# Reviewing a minibinder interface on Cmr5

The site on Cmr5, a type III-B CRISPR-associated protein from Chloroflexota, poses a problem of mixed chemistry. Its largely helical surface sets leucines and alanines among polar and charged groups, so a binder must cover nonpolar patches while compensating for water it strips from their neighbours. All structures here are computer models, and every effect on binding is predicted from them rather than measured.

Target sequence: MNPEQNLDYLAAKHAQKTVEAGLDENLITKTLGVLQENGVYACFLYLMANNSSTAVDQILDMLKEKAFGFNPPPRTDTDATDTDALEFATYITADLQRLLLAKECLEQMLIYARYGAKAADKQ

Starting 91-residue binder: SLSLSEQFREVLEKLLNSSTLEEFEETYKSLNSIAVRMLKAFIEAKESGDDGDDFGYLFGADLPPEVVASFIEAFYQEQEIYDKYEELKSQ

Structure prediction before any mutation:
């Protein structure tokens, strides 16, 4: 199994799901900017501060893919909640290698989602 | 009785001055624990009914100044943490 192909495939898959869930290009662009400038932890804070539970849910769904080899704690609720985000943020940020992989995956997903949201708006 | 912001700054300084990867990784767990406590405090403040309408809410008038300062410091230091980690890995 090629990790680079898994990353790209999974980022594209979840980017499409993110667009289908209704996240608009403006939110995606701002989220990507926070991630690139301030990192993964700041990205979670930004999304929680803006009550962007759909965005958090899409991020959690991607990072829970088994191909990444993460073993996150089980969700306490079926919808993304502040508690689920806190527990996942704790798990991801507790290990720097995990954090760096999460940053790479999330950045690629948001780049693809931005393109997808832009294309959807023109349809 | 140090505030969360003061605790974070002390541990961050220790982290960035680490001499070995093992020291860095151990210190990072302490830093992360403080960051998680700060995130929990933020969520509790949000749940108490504080209302923000832009990014300024995270840094603004409705949160205790200590909590806001801690979030700002965490945001601007993540790159230095990554840079130090890569430096130690290359040794």
């Amino acid at each position: 199994m090629n990790p680079e192909q898994n990353l790209d495939y999974l980022a594209a898959k979840h980017a499409q799901k993110t667009v289908e869930a209704g996240l608009d290009e403006n939110l995606i662009t701002k989220t990507l900017g926070v991630l690139q400038e301030n990192g993964v932890y700041a990205c979670f804070l930004y999304l929680m501060a803006n009550n962007s539970s759909t965005a958090v849910d899409q991020i959690l769904d991607m990072l829970k893919e088994k191909a990444f080899g993460f073993n996150p704690p089980p969700r306490t609720d079926t919808d993304a909640t502040d508690t689920d985000a806190l527990e996942f943020a704790t798990y991801i940020t507790a290990d720097l290698q995990r954090l760096l992989l999460a940053k790479e995956c999330l950045e690629q997903m948001l780049i693809y989602a931005r393109y997808g949201a832009k294309a959807a708006d023109k349809q | 009785s140090l505030s969360l912001s003061e605790q974070f700054r002390e541990v961050l300084e220790k982290l960035l001055n680490s001499s070995t990867l093992e020291e860095f990784e151990e210190t990072y767990k302490s830093l992360n624990s403080i960051a998680v406590r700060m995130l929990k405090a933020f969520i509790e403040a949000k749940e108490s009914g504080d209302d923000g309408d832009d990014f300024g809410y995270l840094f603004g008038a409705d949160l205790p100044p200590e909590v806001v300062a801690s979030f700002i410091e965490a945001f601007y230091q993540e790159q230095e943490i990554y840079d130090k980690y890569e430096e130690l890995k290359s040794q």

The starting design has no reliable placement on the target. It is the first reference, meaning the best design so far, from which each variant is made and against which it is judged.

## 1. Y28F + F42A + E78R + E86R

Predicted affinity falls with Y28F + F42A + E78R + E86R. The binder loses a hydroxyl and a ring in helix 2 and reverses two charges in helix 4. Neither design docks reliably, so contacts cannot explain the loss.

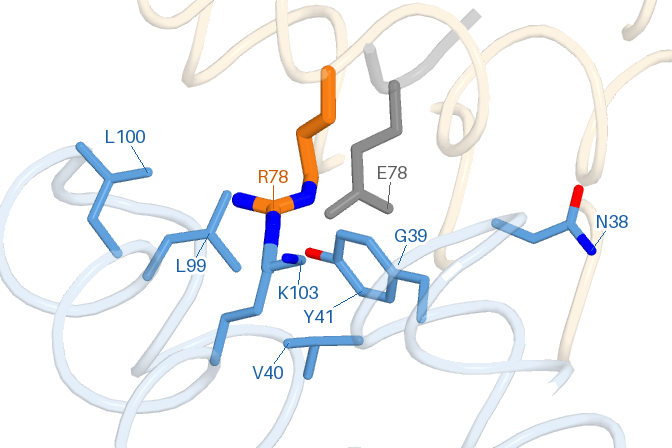
E78R near target Gly39, Val40 and Lys103, with the old side chain gray, the new one orange and target residues blue. Here and below, any dashes link polar atoms that lie close in one sampled model; the discussion ignores those that don't recur across predictions.

## 2. F55Q + F75L + E86L

F55Q + F75L + E86L is predicted to destabilize the complex. Two binder aromatics disappear and an acid becomes nonpolar, but the placement remains too uncertain to suggest a cause.

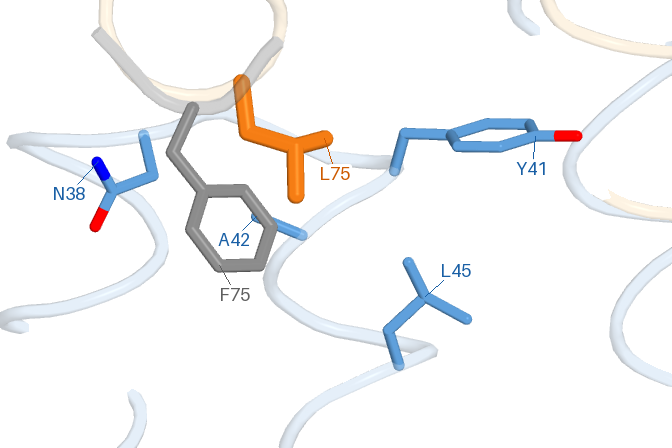
F75L with target Tyr41, Ala42 and Leu45.

## 3. Y82I

Y82I brings a predicted gain and becomes the reference. The binder now adopts a credible pose, with Ile82 in helix 4 against target Leu100. A compact hydrocarbon plausibly suits this leucine-rich patch better than a long, hydroxyl-tipped ring.

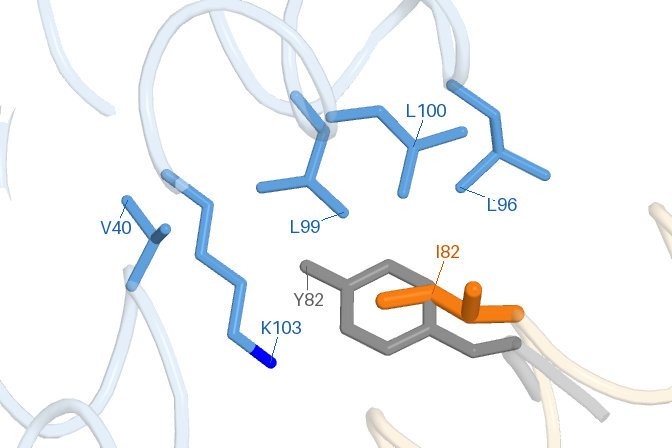
Y82I beside target Leu99, Leu100 and Lys103.

## 4. E78N

With E78N, predicted affinity falls sharply. Binder Glu78 lies against target Gly39 and Leu99, hydrogen-bonds to the Val40 backbone and forms a salt bridge with Lys103. The variant has no dependable pose, probably because the shorter, neutral asparagine cannot reproduce this polar anchor.

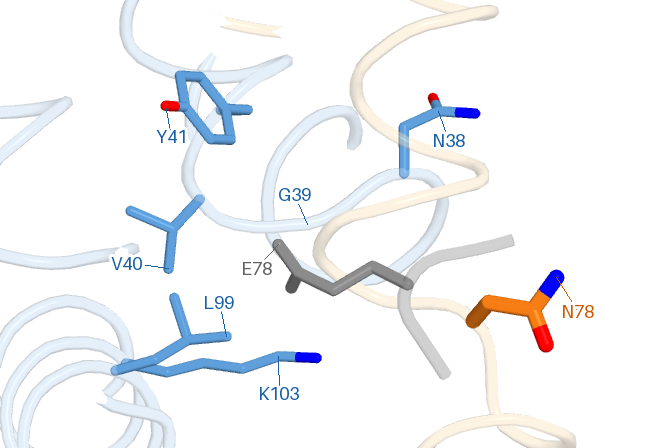
E78N near target Gly39, Val40 and Lys103, with the variant laid onto the earlier pose.

## 5. Y85V

Y85V causes a large predicted loss. Binder Tyr85, late in helix 4, covers target Leu96, whereas the valine variant cannot be docked with confidence. Valine offers much less surface and is a poorer helix former, and either could matter.

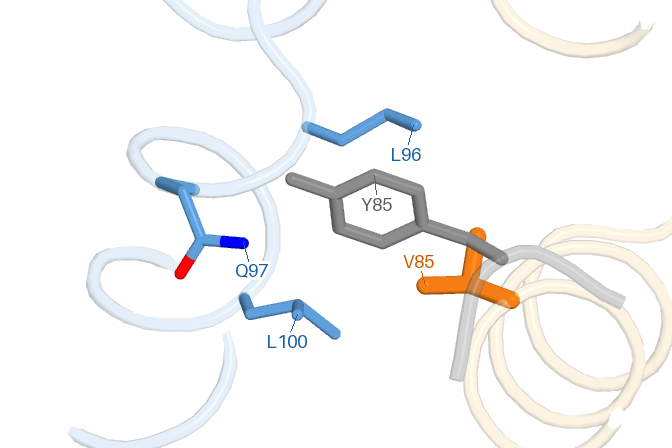
Y85V with target Leu96, Gln97 and Leu100.

## 6. N32H + V68L + K89Q

The modelled interaction gets stronger with N32H + V68L + K89Q, and all three changes are kept. In helix 2, binder His32 retains asparagine's hydrogen bond to target Thr93 and contact with Ala94, while adding packing against Thr90 and Thr93 and hydrogen bonds to the Thr90 and Ala94 backbone.

Binder Leu68 makes no lasting contact and Gln89 only grazes target Gln97. The binder also repositions, shedding contacts from its Tyr28, Leu39 and Phe42. Histidine's polar ring is the likeliest contributor, though it is not tested alone.

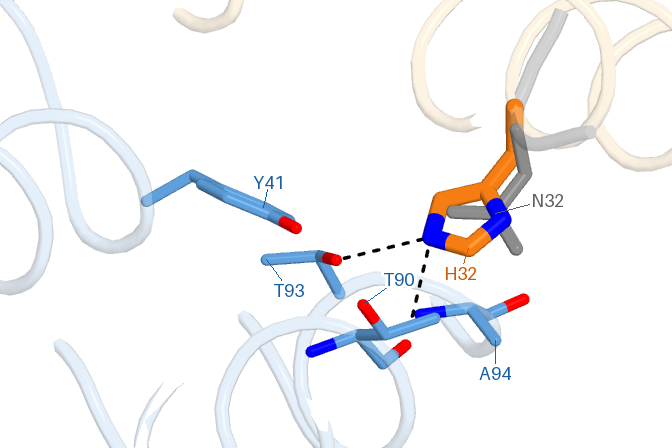
N32H among target Thr90, Thr93 and Ala94.

## 7. F59W + L68E + A69S + E86D

Predicted affinity is lower for F59W + L68E + A69S + E86D. Unlike the phenylalanine it replaces, binder Trp59 reaches target Val34, Asn38 and Tyr46, hydrogen-bonding to Asn38 in an altered pose. Binder Glu68 and Ser69 make no persistent contacts, and Asp86 still only brushes target Leu100. The added contacts do not explain the loss.

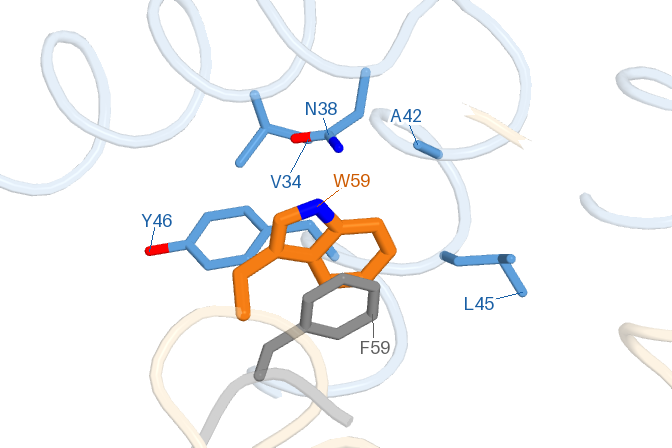
F59W near target Val34, Asn38 and Tyr46, with the old binder laid onto the new pose.

## 8. V36I + E47K + I72L + E86Q

V36I + E47K + I72L + E86Q is predicted to stabilize the complex and becomes the reference. Binder Ile36, one carbon larger than valine, keeps target Thr90 and adds Tyr41. Binder Lys47 and Gln86 make only glancing contacts, and position 72 loses target Leu45.

As the binder resettles, its Phe75 meets target Tyr41 and Leu45 and its Phe55 meets Ala49, while its Ile82 leaves Leu100. Broader nonpolar coverage may explain the gain, but no single change can be credited.

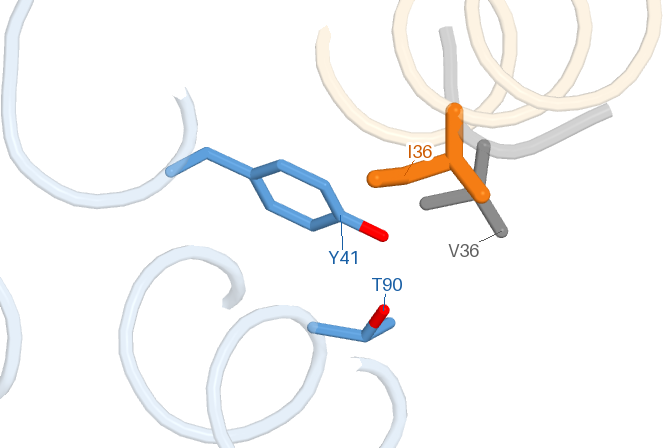
V36I with target Tyr41 and Thr90.

## 9. L39H + F55Y + E78L

The modelled interaction gets much weaker with L39H + F55Y + E78L. Binder His39 gives up leucine's contact with target Leu45 but hydrogen-bonds to Tyr41 and Glu87. Binder Tyr55 loses phenylalanine's contacts with target Met48 and Ala49. Binder Leu78 still touches target Gly39 and Leu99, yet can form neither the backbone hydrogen bond nor the salt bridge. As with E78N, losing the carboxylate is a plausible cost.

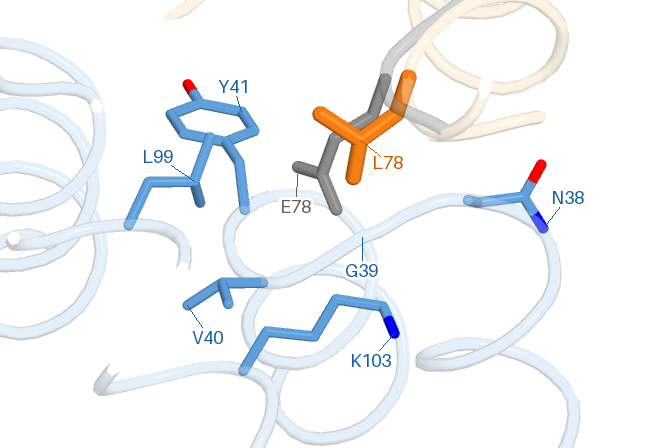
E78L beside target Gly39, Val40, Leu99 and Lys103.

## 10. Y28W + L58V + I81L

Y28W + L58V + I81L gives a large predicted loss. Binder Trp28 keeps tyrosine's links to target Thr93 and Leu96, adding Leu99 and a hydrogen bond to the Ala94 backbone. However, binder Val58 loses target Leu45 and hardly reaches Ala49, and Leu81 loses a faint contact with target Leu96. In the altered pose, binder Phe55 and Phe75 also leave target Ala49 and Leu45, respectively. Uncovering that patch may outweigh what tryptophan adds.

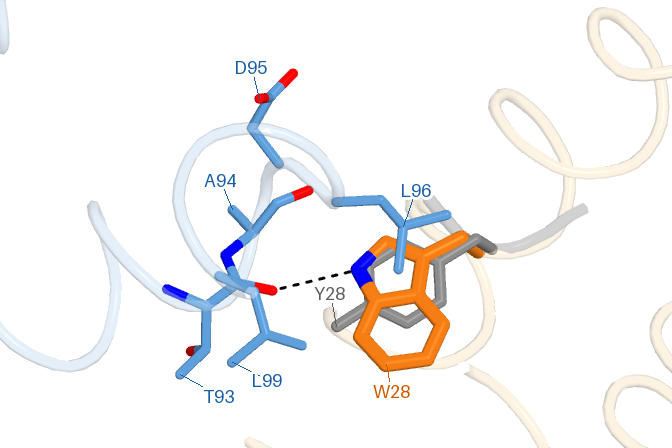
Y28W near target Thr93, Ala94, Leu96 and Leu99.

## 11. L39N + D54F + I82F

Predicted affinity drops steeply with L39N + D54F + I82F. Binder Asn39, like His39, keeps target Tyr41 but loses Leu45. In a binder loop, Phe54 forfeits aspartate's hydrogen bond to target Asn51. Binder Phe82 adds target Leu100 to its contacts with Leu99 and Lys103, apparently without compensating.

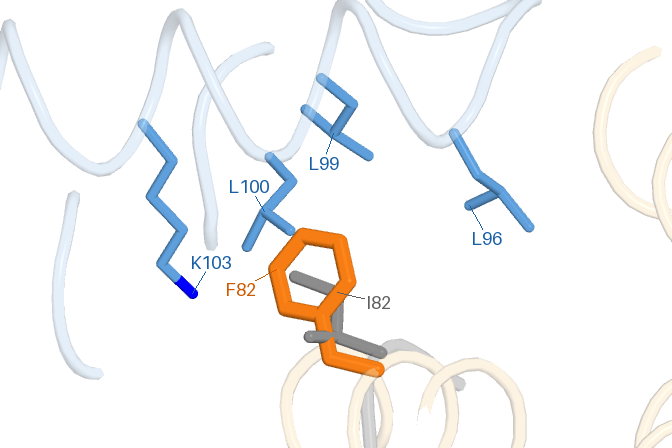
I82F with target Leu99, Leu100 and Lys103.

## 12. G56Y

G56Y leaves predicted affinity about the same and is not kept. In helix 3, binder Gly56 forms a backbone hydrogen bond with target Ala49, whereas tyrosine only skims that residue. Neither interaction seems decisive.

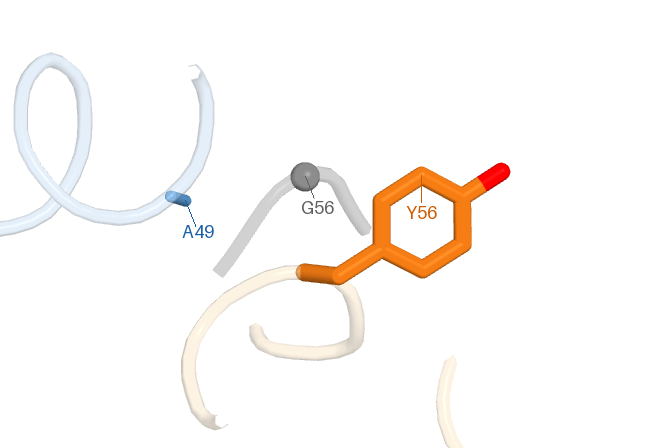
G56Y beside target Ala49.

## 13. Y85L

Y85L is predicted to destabilize the complex. Binder Leu85 still touches target Leu96, but the binder moves: its Phe55 and Phe75 lose target Ala49 and Leu45, and its Ile82 trades Leu99 for Leu100. Together with Y85V, this suggests that tyrosine's broad ring seats the binder better than a smaller aliphatic group.

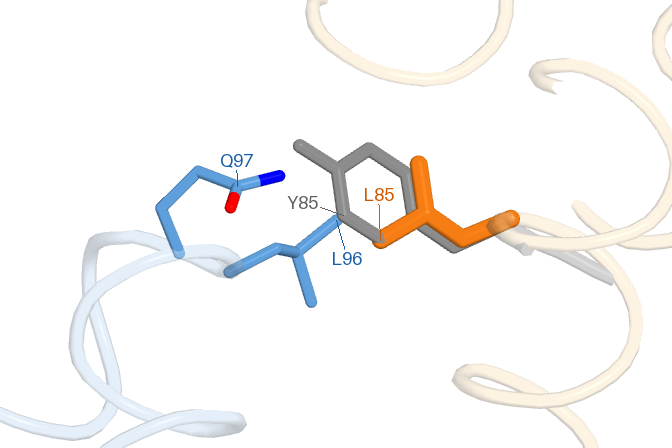
Y85L with target Leu96 and Gln97.

## 14. Y28W + F75M + I82M

Y28W + F75M + I82M is predicted to destabilize the complex severely. In the reference, binder Tyr28 and Ile82 meet the target's Leu96 and Leu99, while Phe75 covers Tyr41, Ala42 and Leu45. No reliable pose survives. Flexible methionines may hold these surfaces poorly, although tryptophan could share the blame.

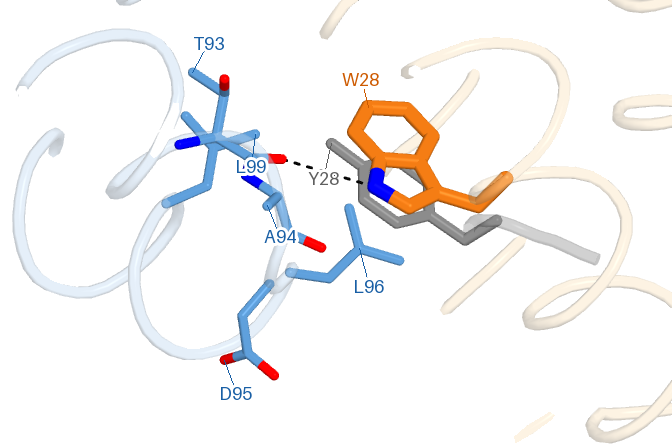
Y28W near target Thr93, Leu96 and Leu99.

## 15. S30E

The modelled interaction is essentially unchanged by S30E, so the reference stands. Neither side chain at this helix 2 position engages the target, although binder Phe75 loses target Leu45.

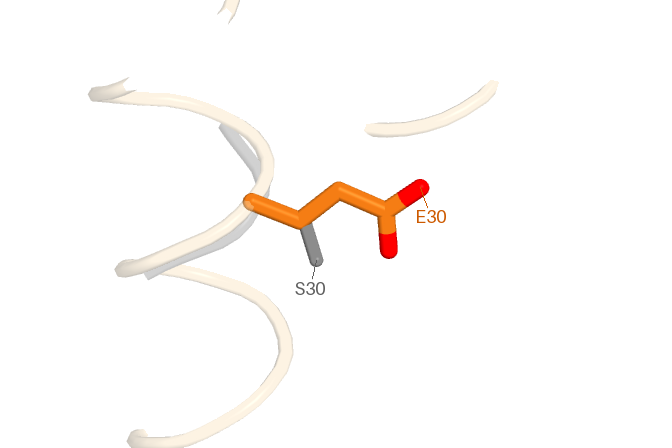
S30E, with no target residue close enough to draw.

## 16. F24W + L58M + Y76H + Q79I

Predicted affinity is far lower with F24W + L58M + Y76H + Q79I. Each change disturbs a contact: binder Phe24 with target Leu96, Leu58 with target Leu45 and Ala49, Tyr76 with target Asn38, and Gln79 with target Lys103. Isoleucine cannot replace that last hydrogen bond, but with no trustworthy pose the causes are inseparable.

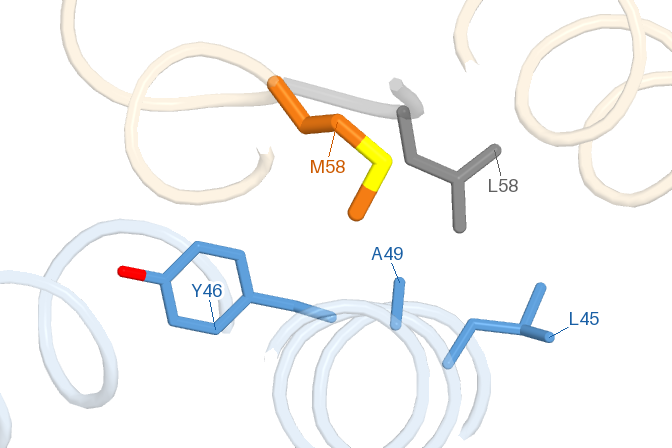
L58M beside target Leu45, Tyr46 and Ala49.

## 17. S30E + P65E + Y76S

Predicted affinity rises with S30E + P65E + Y76S, which becomes the reference. Binder Glu30 and Glu65 make no sustained contact, and Ser76 only grazes target Glu37 and Asn38, where tyrosine rested against Asn38. In the adjusted pose, target Tyr41 gains a hydrogen bond from binder Tyr28 and packing from His32 and Ala35, while losing binder Ile36 and Leu39.

Because S30E alone is neutral, removing the proline or the bulky ring in helix 4 may be what permits this fit.

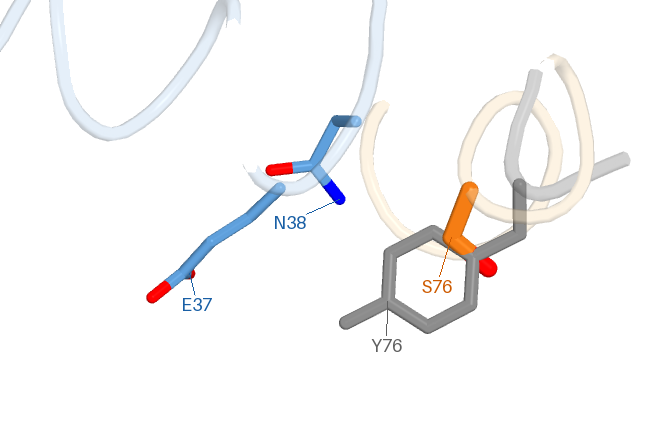
Y76S with target Glu37 and Asn38.

## 18. R37E + I43V + G52S

A large predicted loss follows R37E + I43V + G52S. Binder positions 37 and 52 stay clear of the target. Binder Ile43 fits against target Met48, Asp82 and Leu86, whereas the shorter valine loses Leu86 and scarcely reaches the others. Binder Tyr28 and His32 also lose target Tyr41. Looser helix 2 packing is a likely cause, and a regained salt bridge from binder Glu78 to target Lys103 does not rescue it.

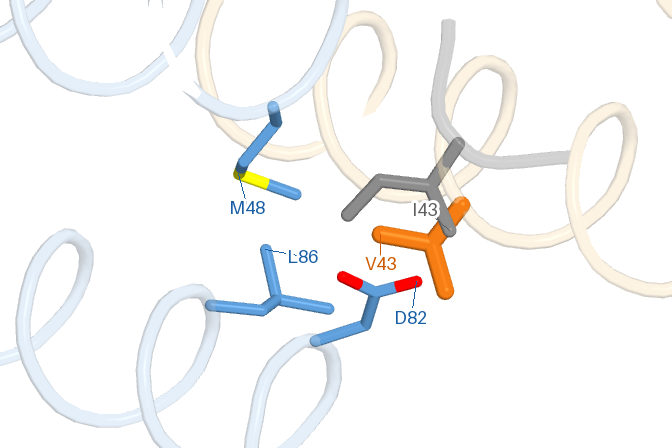
I43V near target Met48, Asp82 and Leu86.

## 19. I43R + L72Y + Y85S

The modelled interaction weakens greatly with I43R + L72Y + Y85S, and no dependable pose remains. Arginine brings charge to binder Ile43's largely nonpolar contact, tyrosine may crowd the space Leu72 now fills against target Ala42 and Leu45, and serine removes the ring over target Leu96. Any of these could contribute.

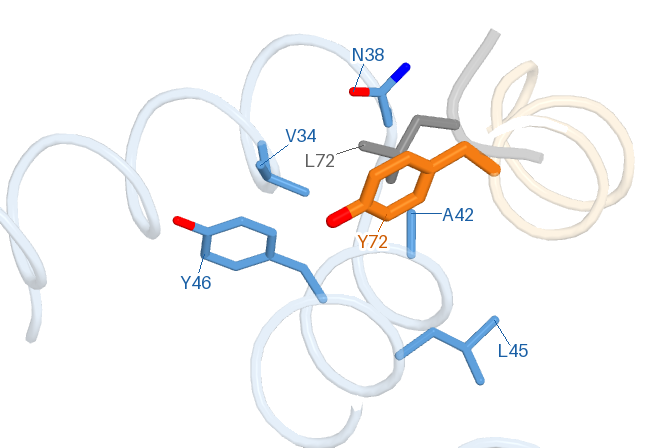
L72Y among target Asn38, Ala42 and Leu45.

## What the target wants

Variant 17 is the best overall, with a confidently modelled interface and far higher predicted affinity than the start. It carries S30E + N32H + V36I + E47K + P65E + V68L + I72L + Y76S + Y82I + E86Q + K89Q.

Final sequence: SLSLSEQFREVLEKLLNSSTLEEFEETYKELHSIAIRMLKAFIEAKKSGDDGDDFGYLFGADLPEEVLASFLEAFSQEQEIIDKYQELQSQ

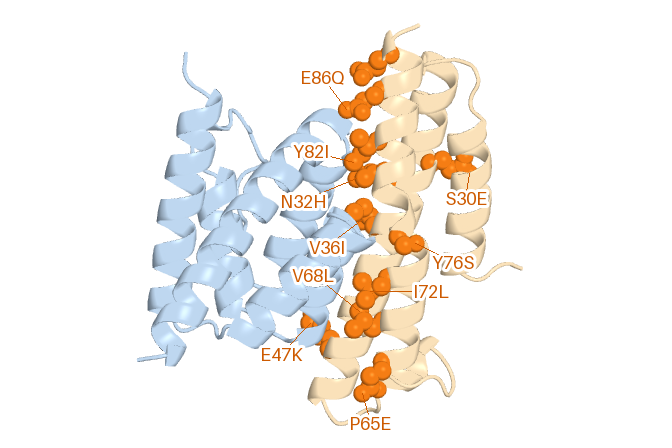
The final complex, with the target pale blue, the binder pale orange and side chains that differ from the start as orange spheres.

The predictions favor binder helices 2 and 4 covering the target's nonpolar patches. Binder Leu39, Phe42, Leu68, Phe71, Leu72 and Phe75 surround target Leu45, and binder Ile43 reaches target Met48 and Leu86. Binder Phe24, Tyr28, Ile81 and Tyr85 gather around target Leu96, with Ile82 against Leu100. Single changes support a compact aliphatic residue at binder position 82 and an aromatic ring at 85.

The favored polar groups have specific partners. Binder Glu78 hydrogen-bonds to the backbone of target Val40 and Tyr41, and Gln79 to target Lys103. Binder Tyr28 and His32 link target Tyr41 with the stretch from Thr90 to Ala94.

The predictions argue most directly against giving up the binder's Glu78 or shrinking its Tyr85. More tentatively, because the changes come in groups, they disfavor polar residues at binder position 39, a shorter or charged residue at 43, and tryptophan at 28, even where these add contacts.